User: An aromatic tryptophan sits among the strands of a binding site on a bacterial rhodanese-related sulfurtransferase. How does my nanobody engage that site?

Target: MSNLLTSLQNWYKSKCDGVWEHSYGIEIDTLDNPGWRVSLSGENNKKNINIFLERSDKNWVSIKADSNEFVAYGGIDNLDEMLHHALIWIKNEKIVLDD

Starting nanobody: EVQLLESGGGLVQPGGSLRLSCAASGFTFSFYGMSWVRQAPGKGPEWVSGINYIGDRIYYADSVQGRFTISRDNSKNTLYLQMNSLRAEDTAVYYCARTVHNGRSGLFYLVNSGSRGQGTLVTVSS

Modelled complex:
Amino acid sequence: MSNLLTSLQNWYKSKCDGVWEHSYGIEIDTLDNPGWRVSLSGENNKKNINIFLERSDKNWVSIKADSNEFVAYGGIDNLDEMLHHALIWIKNEKIVLDD
Amino acid sequence: EVQLLESGGGLVQPGGSLRLSCAASGFTFSFYGMSWVRQAPGKGPEWVSGINYIGDRIYYADSVQGRFTISRDNSKNTLYLQMNSLRAEDTAVYYCARTVHNGRSGLFYLVNSGSRGQGTLVTVSS
Repeated sequence: MSNLLTSLQNWYKSKCDGVWEHSYGIEIDTLDNPGWRVSLSGENNKKNINIFLERSDKNWVSIKADSNEFVAYGGIDNLDEMLHHALIWIKNEKIVLDD
Repeated sequence: EVQLLESGGGLVQPGGSLRLSCAASGFTFSFYGMSWVRQAPGKGPEWVSGINYIGDRIYYADSVQGRFTISRDNSKNTLYLQMNSLRAEDTAVYYCARTVHNGRSGLFYLVNSGSRGQGTLVTVSS
């Protein structure tokens, strides 16, 4: 499996064009709960995601994404899971390919 | 399903007081910060106050600082807003919202929920 960090780096590299990176990007941040926040912005035509799972106070995710933006919050144990969902969102477009 | 039920609004004269309540269900209340957001007629939503998951970090918008007090009771899954010295510009529908908090920046982030109750109307009028 590809390294999640390498995949995020490749996504960011693919978006940078001298203009996009002045307004958009990726944020990974910590929260007081404790927990994580992951945000990716500046996309289009991506599928919606709306996931909310509580497993414990250290293990939960709240993920909301639309066509343009992915935002996830989660417990202290959930960074890898949140990044995995971000990469799924990056790869999934709304356009349905007909045969 | 996440539910947030606001109550305690009403008609009050300038200088008066109201106490709002927000009953929470469908999620583990003690995992999250909470905020009050208000929306005046014809205006966009305005963040009013936030409180972190255990209640030891509290923030207010400049417009309400010193007049409003946010609090929570995690044993009752309830958020409160004590509003004193009310002014006409405080007239709005008040909503509670589930948030998480970055104490370094002071920012509260809305957690995944399109769920917002009907709100509770506060009207401050002579």

Model: Every structure and binding effect here is a computational prediction, not a measurement. With each chain numbered sequentially, that tryptophan is target W60, and binder Y32 rests against it. Binder V2, F27, Y32 and R98 gather around target F52, while T28 and Y32 in CDR1 hydrogen-bond to target E54. CDR3 covers target L31, R37 and Y73 and hydrogen-bonds to target T30 and D32. This design is the baseline until a variant improves on it.

User: Does the binder mutation Y109H favour binding or disfavour it?

Model: It disfavours predicted binding, so Y109 stays. This CDR3 tyrosine lies against target L31, R37 and Y73. The smaller histidine loses L31, and a new hydrogen bond from binder S113 to target K64 apparently cannot compensate.

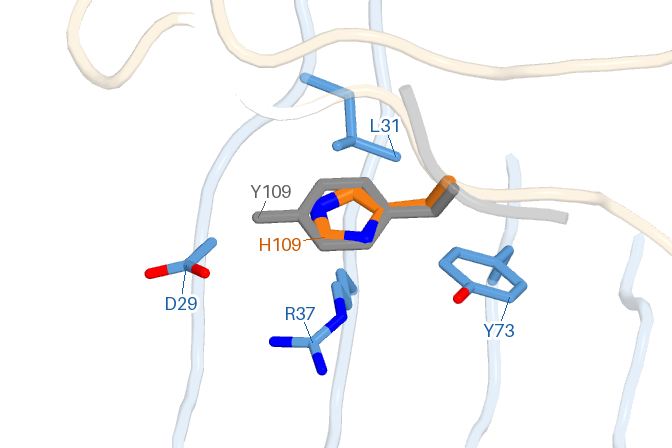
Y109H beside target D29, L31, R37 and Y73, with the old side chain gray, the new one orange and target residues blue. These views use one predicted model apiece and draw its polar contacts as dashes; only those that persist from model to model count as bonds in the text.

User: Suppose someone swaps in V111I. Is that an upgrade?

Model: No, more of a wash in the predictions, and the baseline stands. This CDR3 valine only grazes target S62 and Y73. Isoleucine settles against Y73, but binder F27 and Y32 lose target F52, and binder H101 loses a hydrogen bond to target D32, perhaps cancelling the gain.

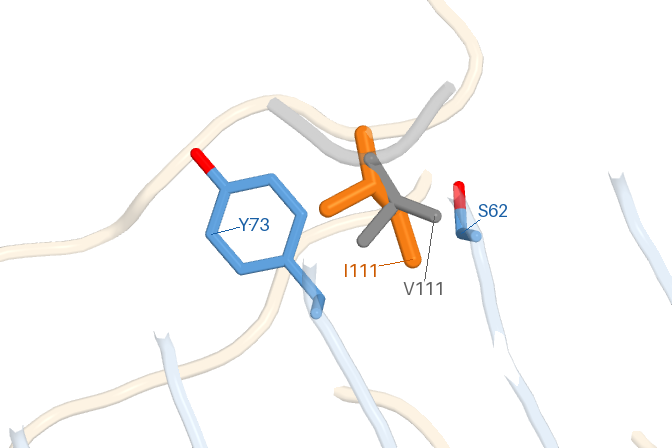
V111I beside target S62 and Y73.

User: Is G103Y harmful or helpful?

Model: Harmful to modelled binding, apparently, so it is dropped. The glycine backbone in CDR3 hydrogen-bonds to target D32. Tyrosine gives up that bond and finds no lasting contact in return.

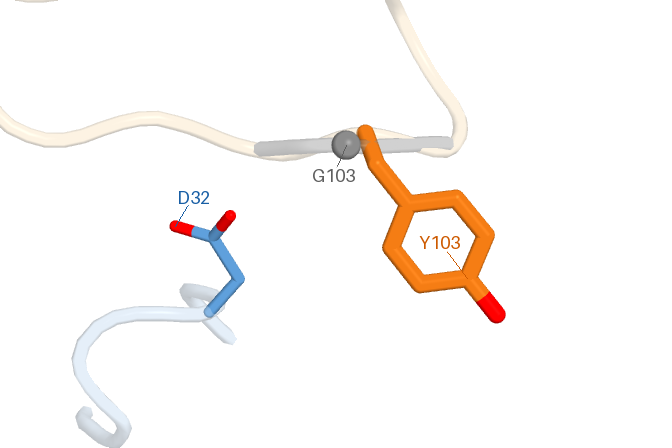
G103Y beside target D32.

User: What's the verdict on N102I?

Model: Very unfavourable, with much weaker predicted binding, so N102 stays. It merely brushes target D29 through D32, yet with isoleucine the nanobody cannot be placed reliably. Such light contacts don't explain the loss, though asparagine may support the shape of CDR3.

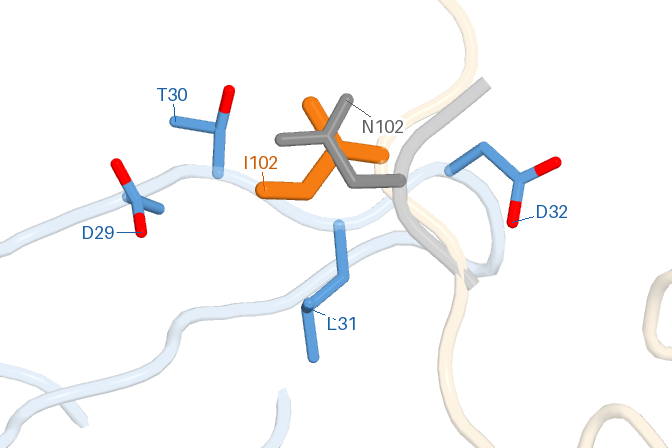
N102I beside target D29, T30, L31 and D32.

User: What does Y53R do to binding?

Model: It greatly strengthens predicted binding, and this variant becomes the baseline. The CDR2 tyrosine hardly reaches target D32 and N33. Arginine lies against N33 and forms a salt bridge with target D57, so its length and positive charge probably suit this acidic spot.

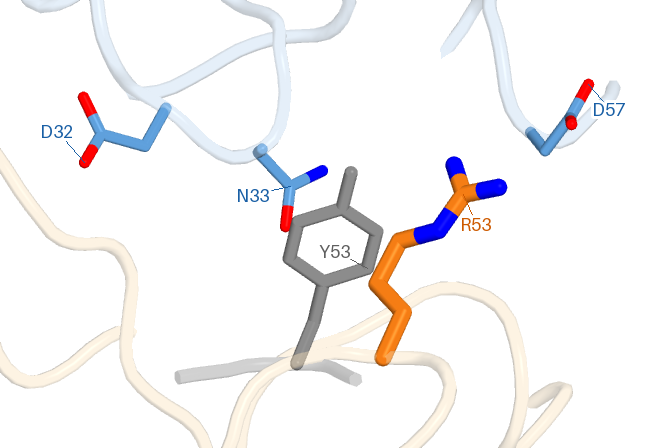
Y53R beside target D32, N33 and D57.

User: Would you expect Y32W/N102R to destabilise the complex?

Model: Yes, the predicted destabilisation is large, and neither mutation is kept. Tryptophan retains target W60 but loses tyrosine's contact with target F52 and hydrogen bond to target E54. Binder V2 and F27 also leave F52, and binder T28 loses its backbone bond to E54.

Arginine at 102 forms salt bridges with target E27 and D29 but approaches the positive target R37. New polar contacts from binder T28, R53 and R98 don't rescue the variant, and either mutation could be responsible.

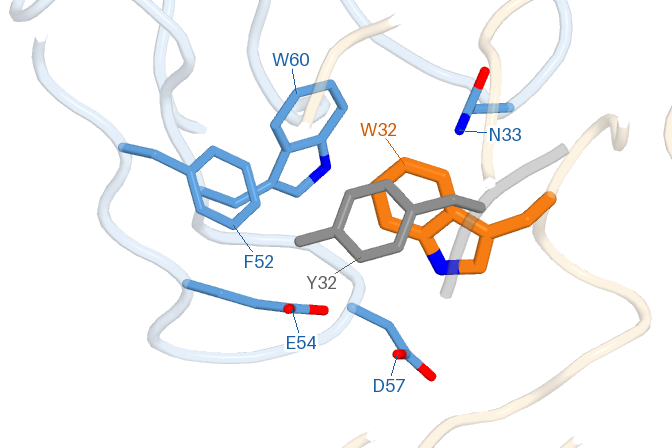
Y32W beside target N33, F52, E54, D57 and W60.

User: Does N112G favour binding or disfavour it?

Model: Neither, it seems from the predictions, so N112 remains. This CDR3 asparagine skims target S62 and K64. Glycine adds a backbone hydrogen bond to S62, possibly offset by the cost of greater flexibility.

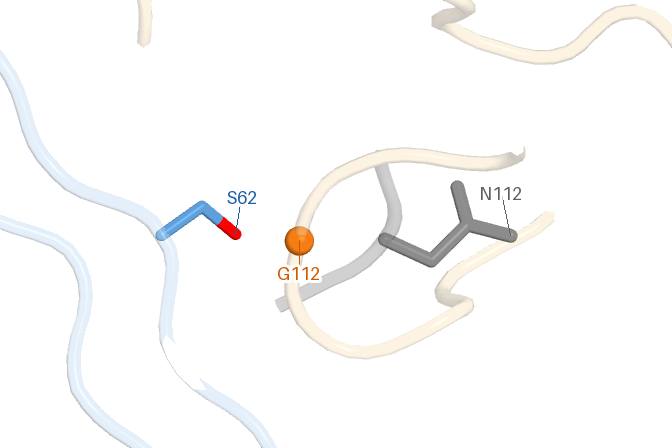
N112G beside target S62.

User: Suppose Y109H goes in now, alongside R53. Would that be an upgrade?

Model: No, a predicted downgrade again, and tyrosine stays. Histidine keeps target R37 and Y73 and even hydrogen-bonds to R37. It loses target L31 in both backgrounds, suggesting that this hydrophobic contact matters.

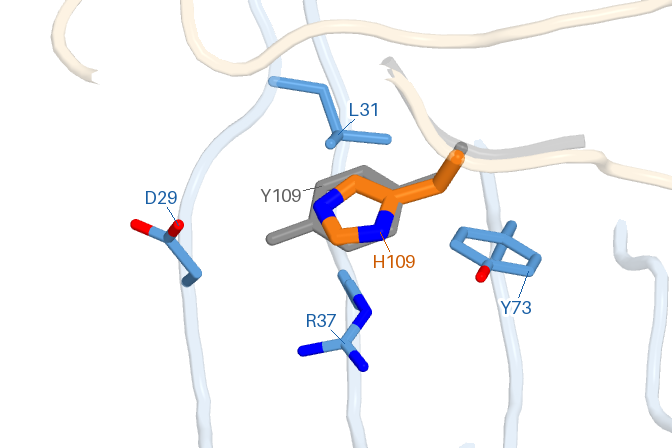
Y109H beside target D29, L31, R37 and Y73.

User: Is R98N harmful or helpful?

Model: Helpful, apparently: computed binding improves, and the baseline becomes Y53R/R98N. The arginine at the base of CDR3 leans on target F52, whereas asparagine has no persistent contact with the target. The contacts don't explain this gain.

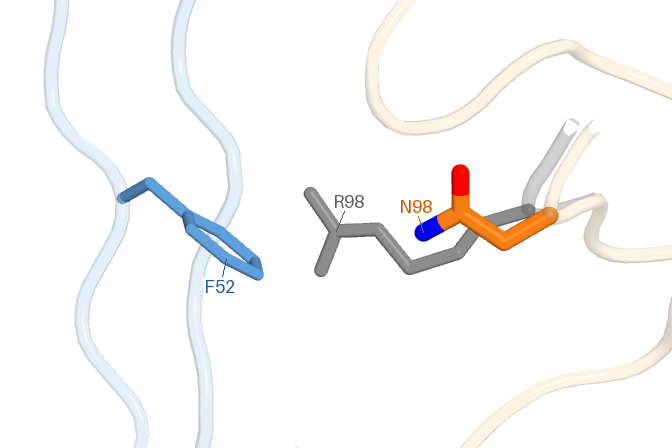
R98N beside target F52.

User: What's the verdict on Y32R?

Model: Unfavourable, with weaker predicted binding, so Y32 stays. Arginine still meets target F52 and W60 and replaces the hydrogen bond to target E54 with a salt bridge. A backbone bond to target N33 also passes from binder F31 to H101. Tyrosine's ring probably fits these aromatic neighbours better than a flexible, charged chain.

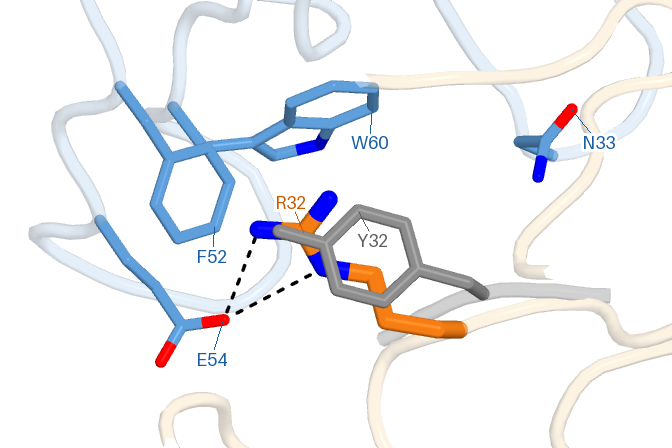
Y32R beside target N33, F52, E54 and W60.

User: What does N102H do to binding?

Model: It weakens modelled binding and is discarded. Histidine presses against target L31, which asparagine only brushes. With isoleucine also faring poorly, as does the pair containing arginine, this position may need a small polar residue more than extra contact.

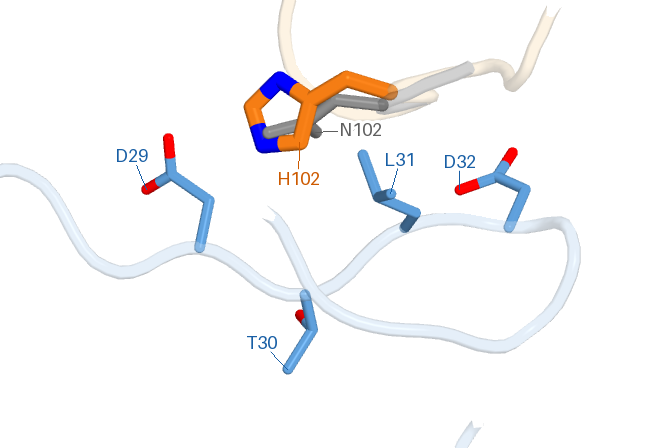
N102H beside target D29, T30, L31 and D32.

User: Would you expect F27N/T28K to destabilise the complex?

Model: Yes, the complex is expected to be less stable, so the baseline holds. Binder positions 27 and 2 both lose target F52. Lysine trades threonine's two kinds of hydrogen bond to target E54, backbone and side chain, for a salt bridge, while binder V111 gains contact with target W60. Either CDR1 mutation could account for the decline.

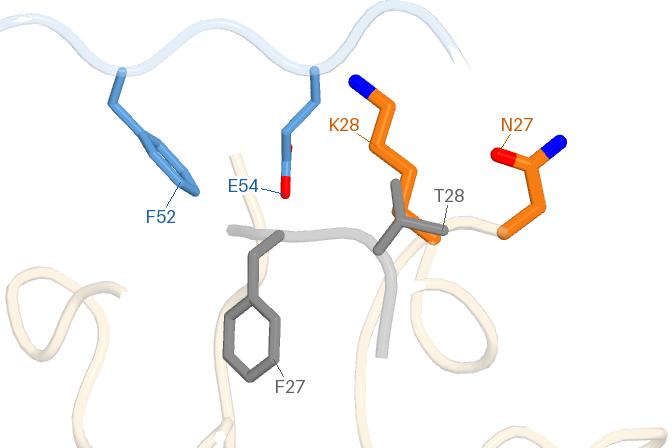
F27N/T28K beside target F52 and E54.

User: Does H101Y favour binding or disfavour it?

Model: Neither, as modelled, and H101 remains. Both residues pair their backbone with that of target D32. Tyrosine exchanges histidine's additional hydrogen bond for packing against D32, seemingly an even trade in this part of CDR3.

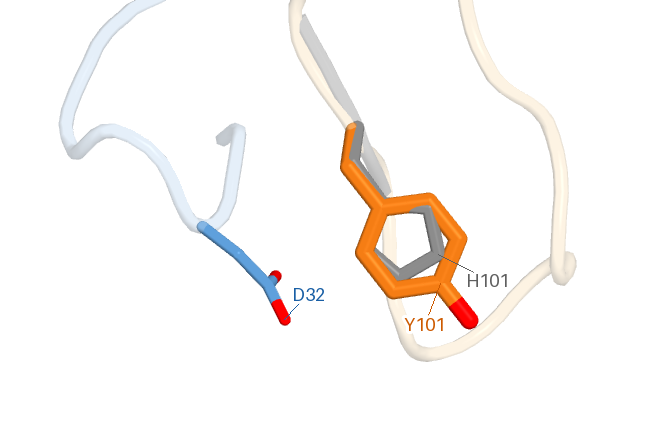
H101Y beside target D32.

User: Suppose someone swaps in V111P. Is that an upgrade?

Model: No, a large predicted downgrade, so valine stays. In this baseline its backbone hydrogen-bonds to target S62. Proline keeps that bond and adds contact with target Y73, so the contacts don't account for the loss. Its rigid ring may strain CDR3.

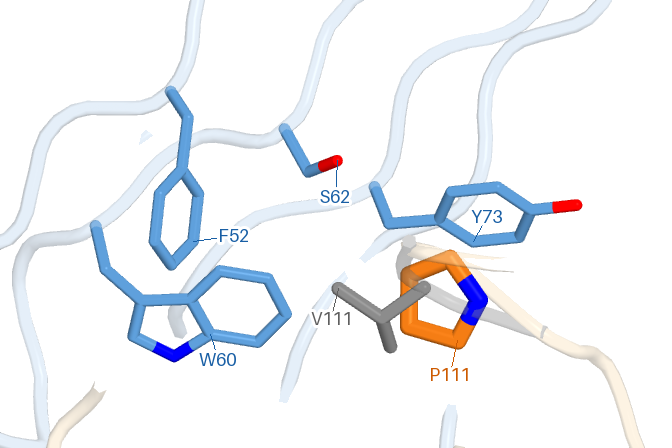
V111P beside target F52, W60, S62 and Y73.

User: Is F31N harmful or helpful?

Model: Harmful, according to the prediction, and F31 is retained. This CDR1 ring spreads over target E54, S56 and D57. Asparagine preserves the backbone bond to target N33 but covers only D57, and the lost packing is the likely cost.

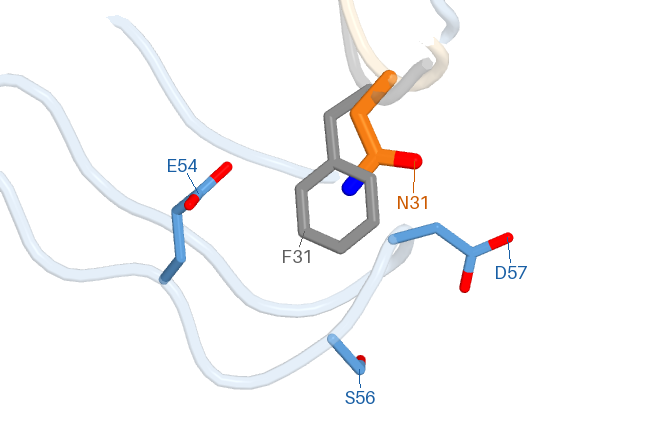
F31N beside target E54, S56 and D57.

User: What's the verdict on G103P/L110A?

Model: Favourable: predicted binding improves, and both mutations join the baseline. Proline replaces glycine's backbone bond to target D32 with packing, which tyrosine at this position fails to provide, and binder H101 now also nestles against D32. Position 110 only grazes target Y73 as either leucine or alanine. Proline may steady the loop, but neither mutation is tested alone, so the credit belongs to the pair.

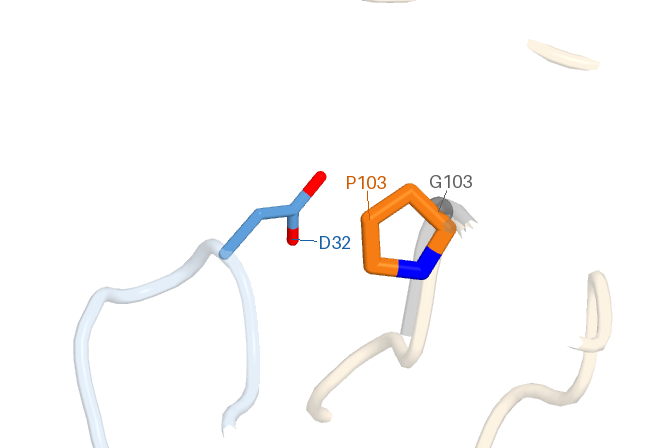
G103P beside target D32.

User: What does F31S/V111R do to binding?

Model: It greatly weakens predicted binding, and neither mutation is kept. In the baseline, F31 covers target E54, S56 and D57, while V111 touches target W60 and bonds to target S62. The variant has no dependable binding position, so its contacts are unknown. Removing the ring, placing a long charged chain near W60, or both could be responsible.

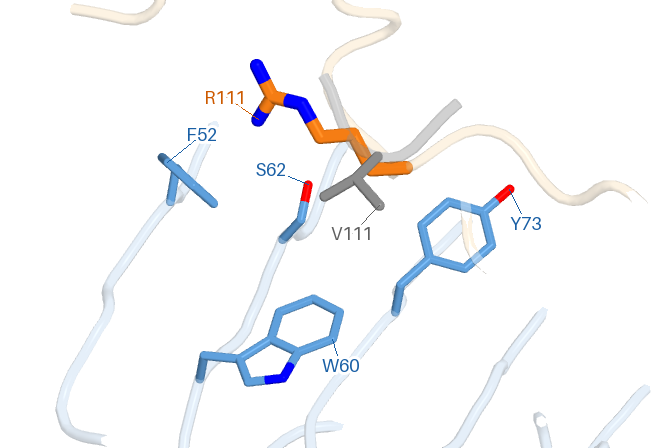
V111R, with the variant laid onto the earlier design's pose, beside target F52, W60, S62 and Y73.

User: Which design comes out best overall?

Model: The one carrying Y53R/R98N/G103P/L110A. It is predicted to bind far better than the start, and its interface is modelled with confidence.

Final nanobody: EVQLLESGGGLVQPGGSLRLSCAASGFTFSFYGMSWVRQAPGKGPEWVSGINRIGDRIYYADSVQGRFTISRDNSKNTLYLQMNSLRAEDTAVYYCANTVHNPRSGLFYAVNSGSRGQGTLVTVSS

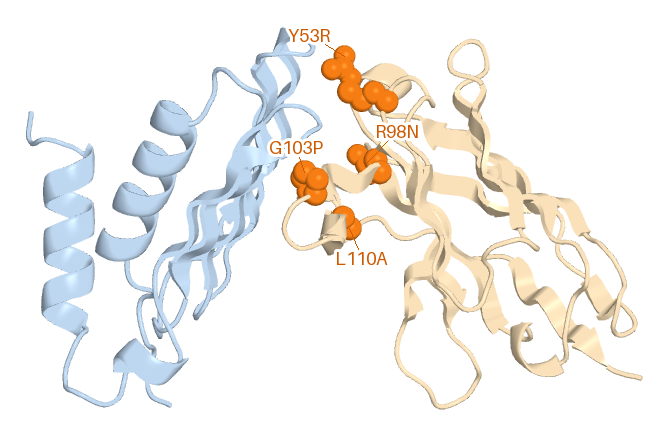
The whole final complex, with the target pale blue, the binder pale orange and side chains that differ from the start as orange spheres.

User: What does this target want from a binder?

Model: The predictions favour aromatic packing supported by well-placed polar groups. In CDR1, that means F27 against target F52, T28 hydrogen-bonding to target E54, F31 across target E54, S56 and D57, and Y32 linking target F52, E54 and W60. In CDR2, they favour a long positive side chain at 53 that reaches target D57, the clearest single gain.

In CDR3, binder V100 and Y109 cover target L31 and Y73, V111 meets target W60, R104 bonds to target T30, and the backbone at 101 pairs with target D32. The predictions prefer asparagine at 98 and 102, and proline at 103 together with alanine at 110. They tolerate tyrosine at 101, isoleucine at 111 and glycine at 112.

They argue against shrinking the rings at binder 31 and 109, replacing Y32 or N102, and putting tyrosine at 103 or proline at 111. An added salt bridge is no guarantee either: here it accompanies better predicted binding where it replaces a scarcely engaged residue, and worse binding in variants that disturb the established CDR1 contacts around target F52 and E54.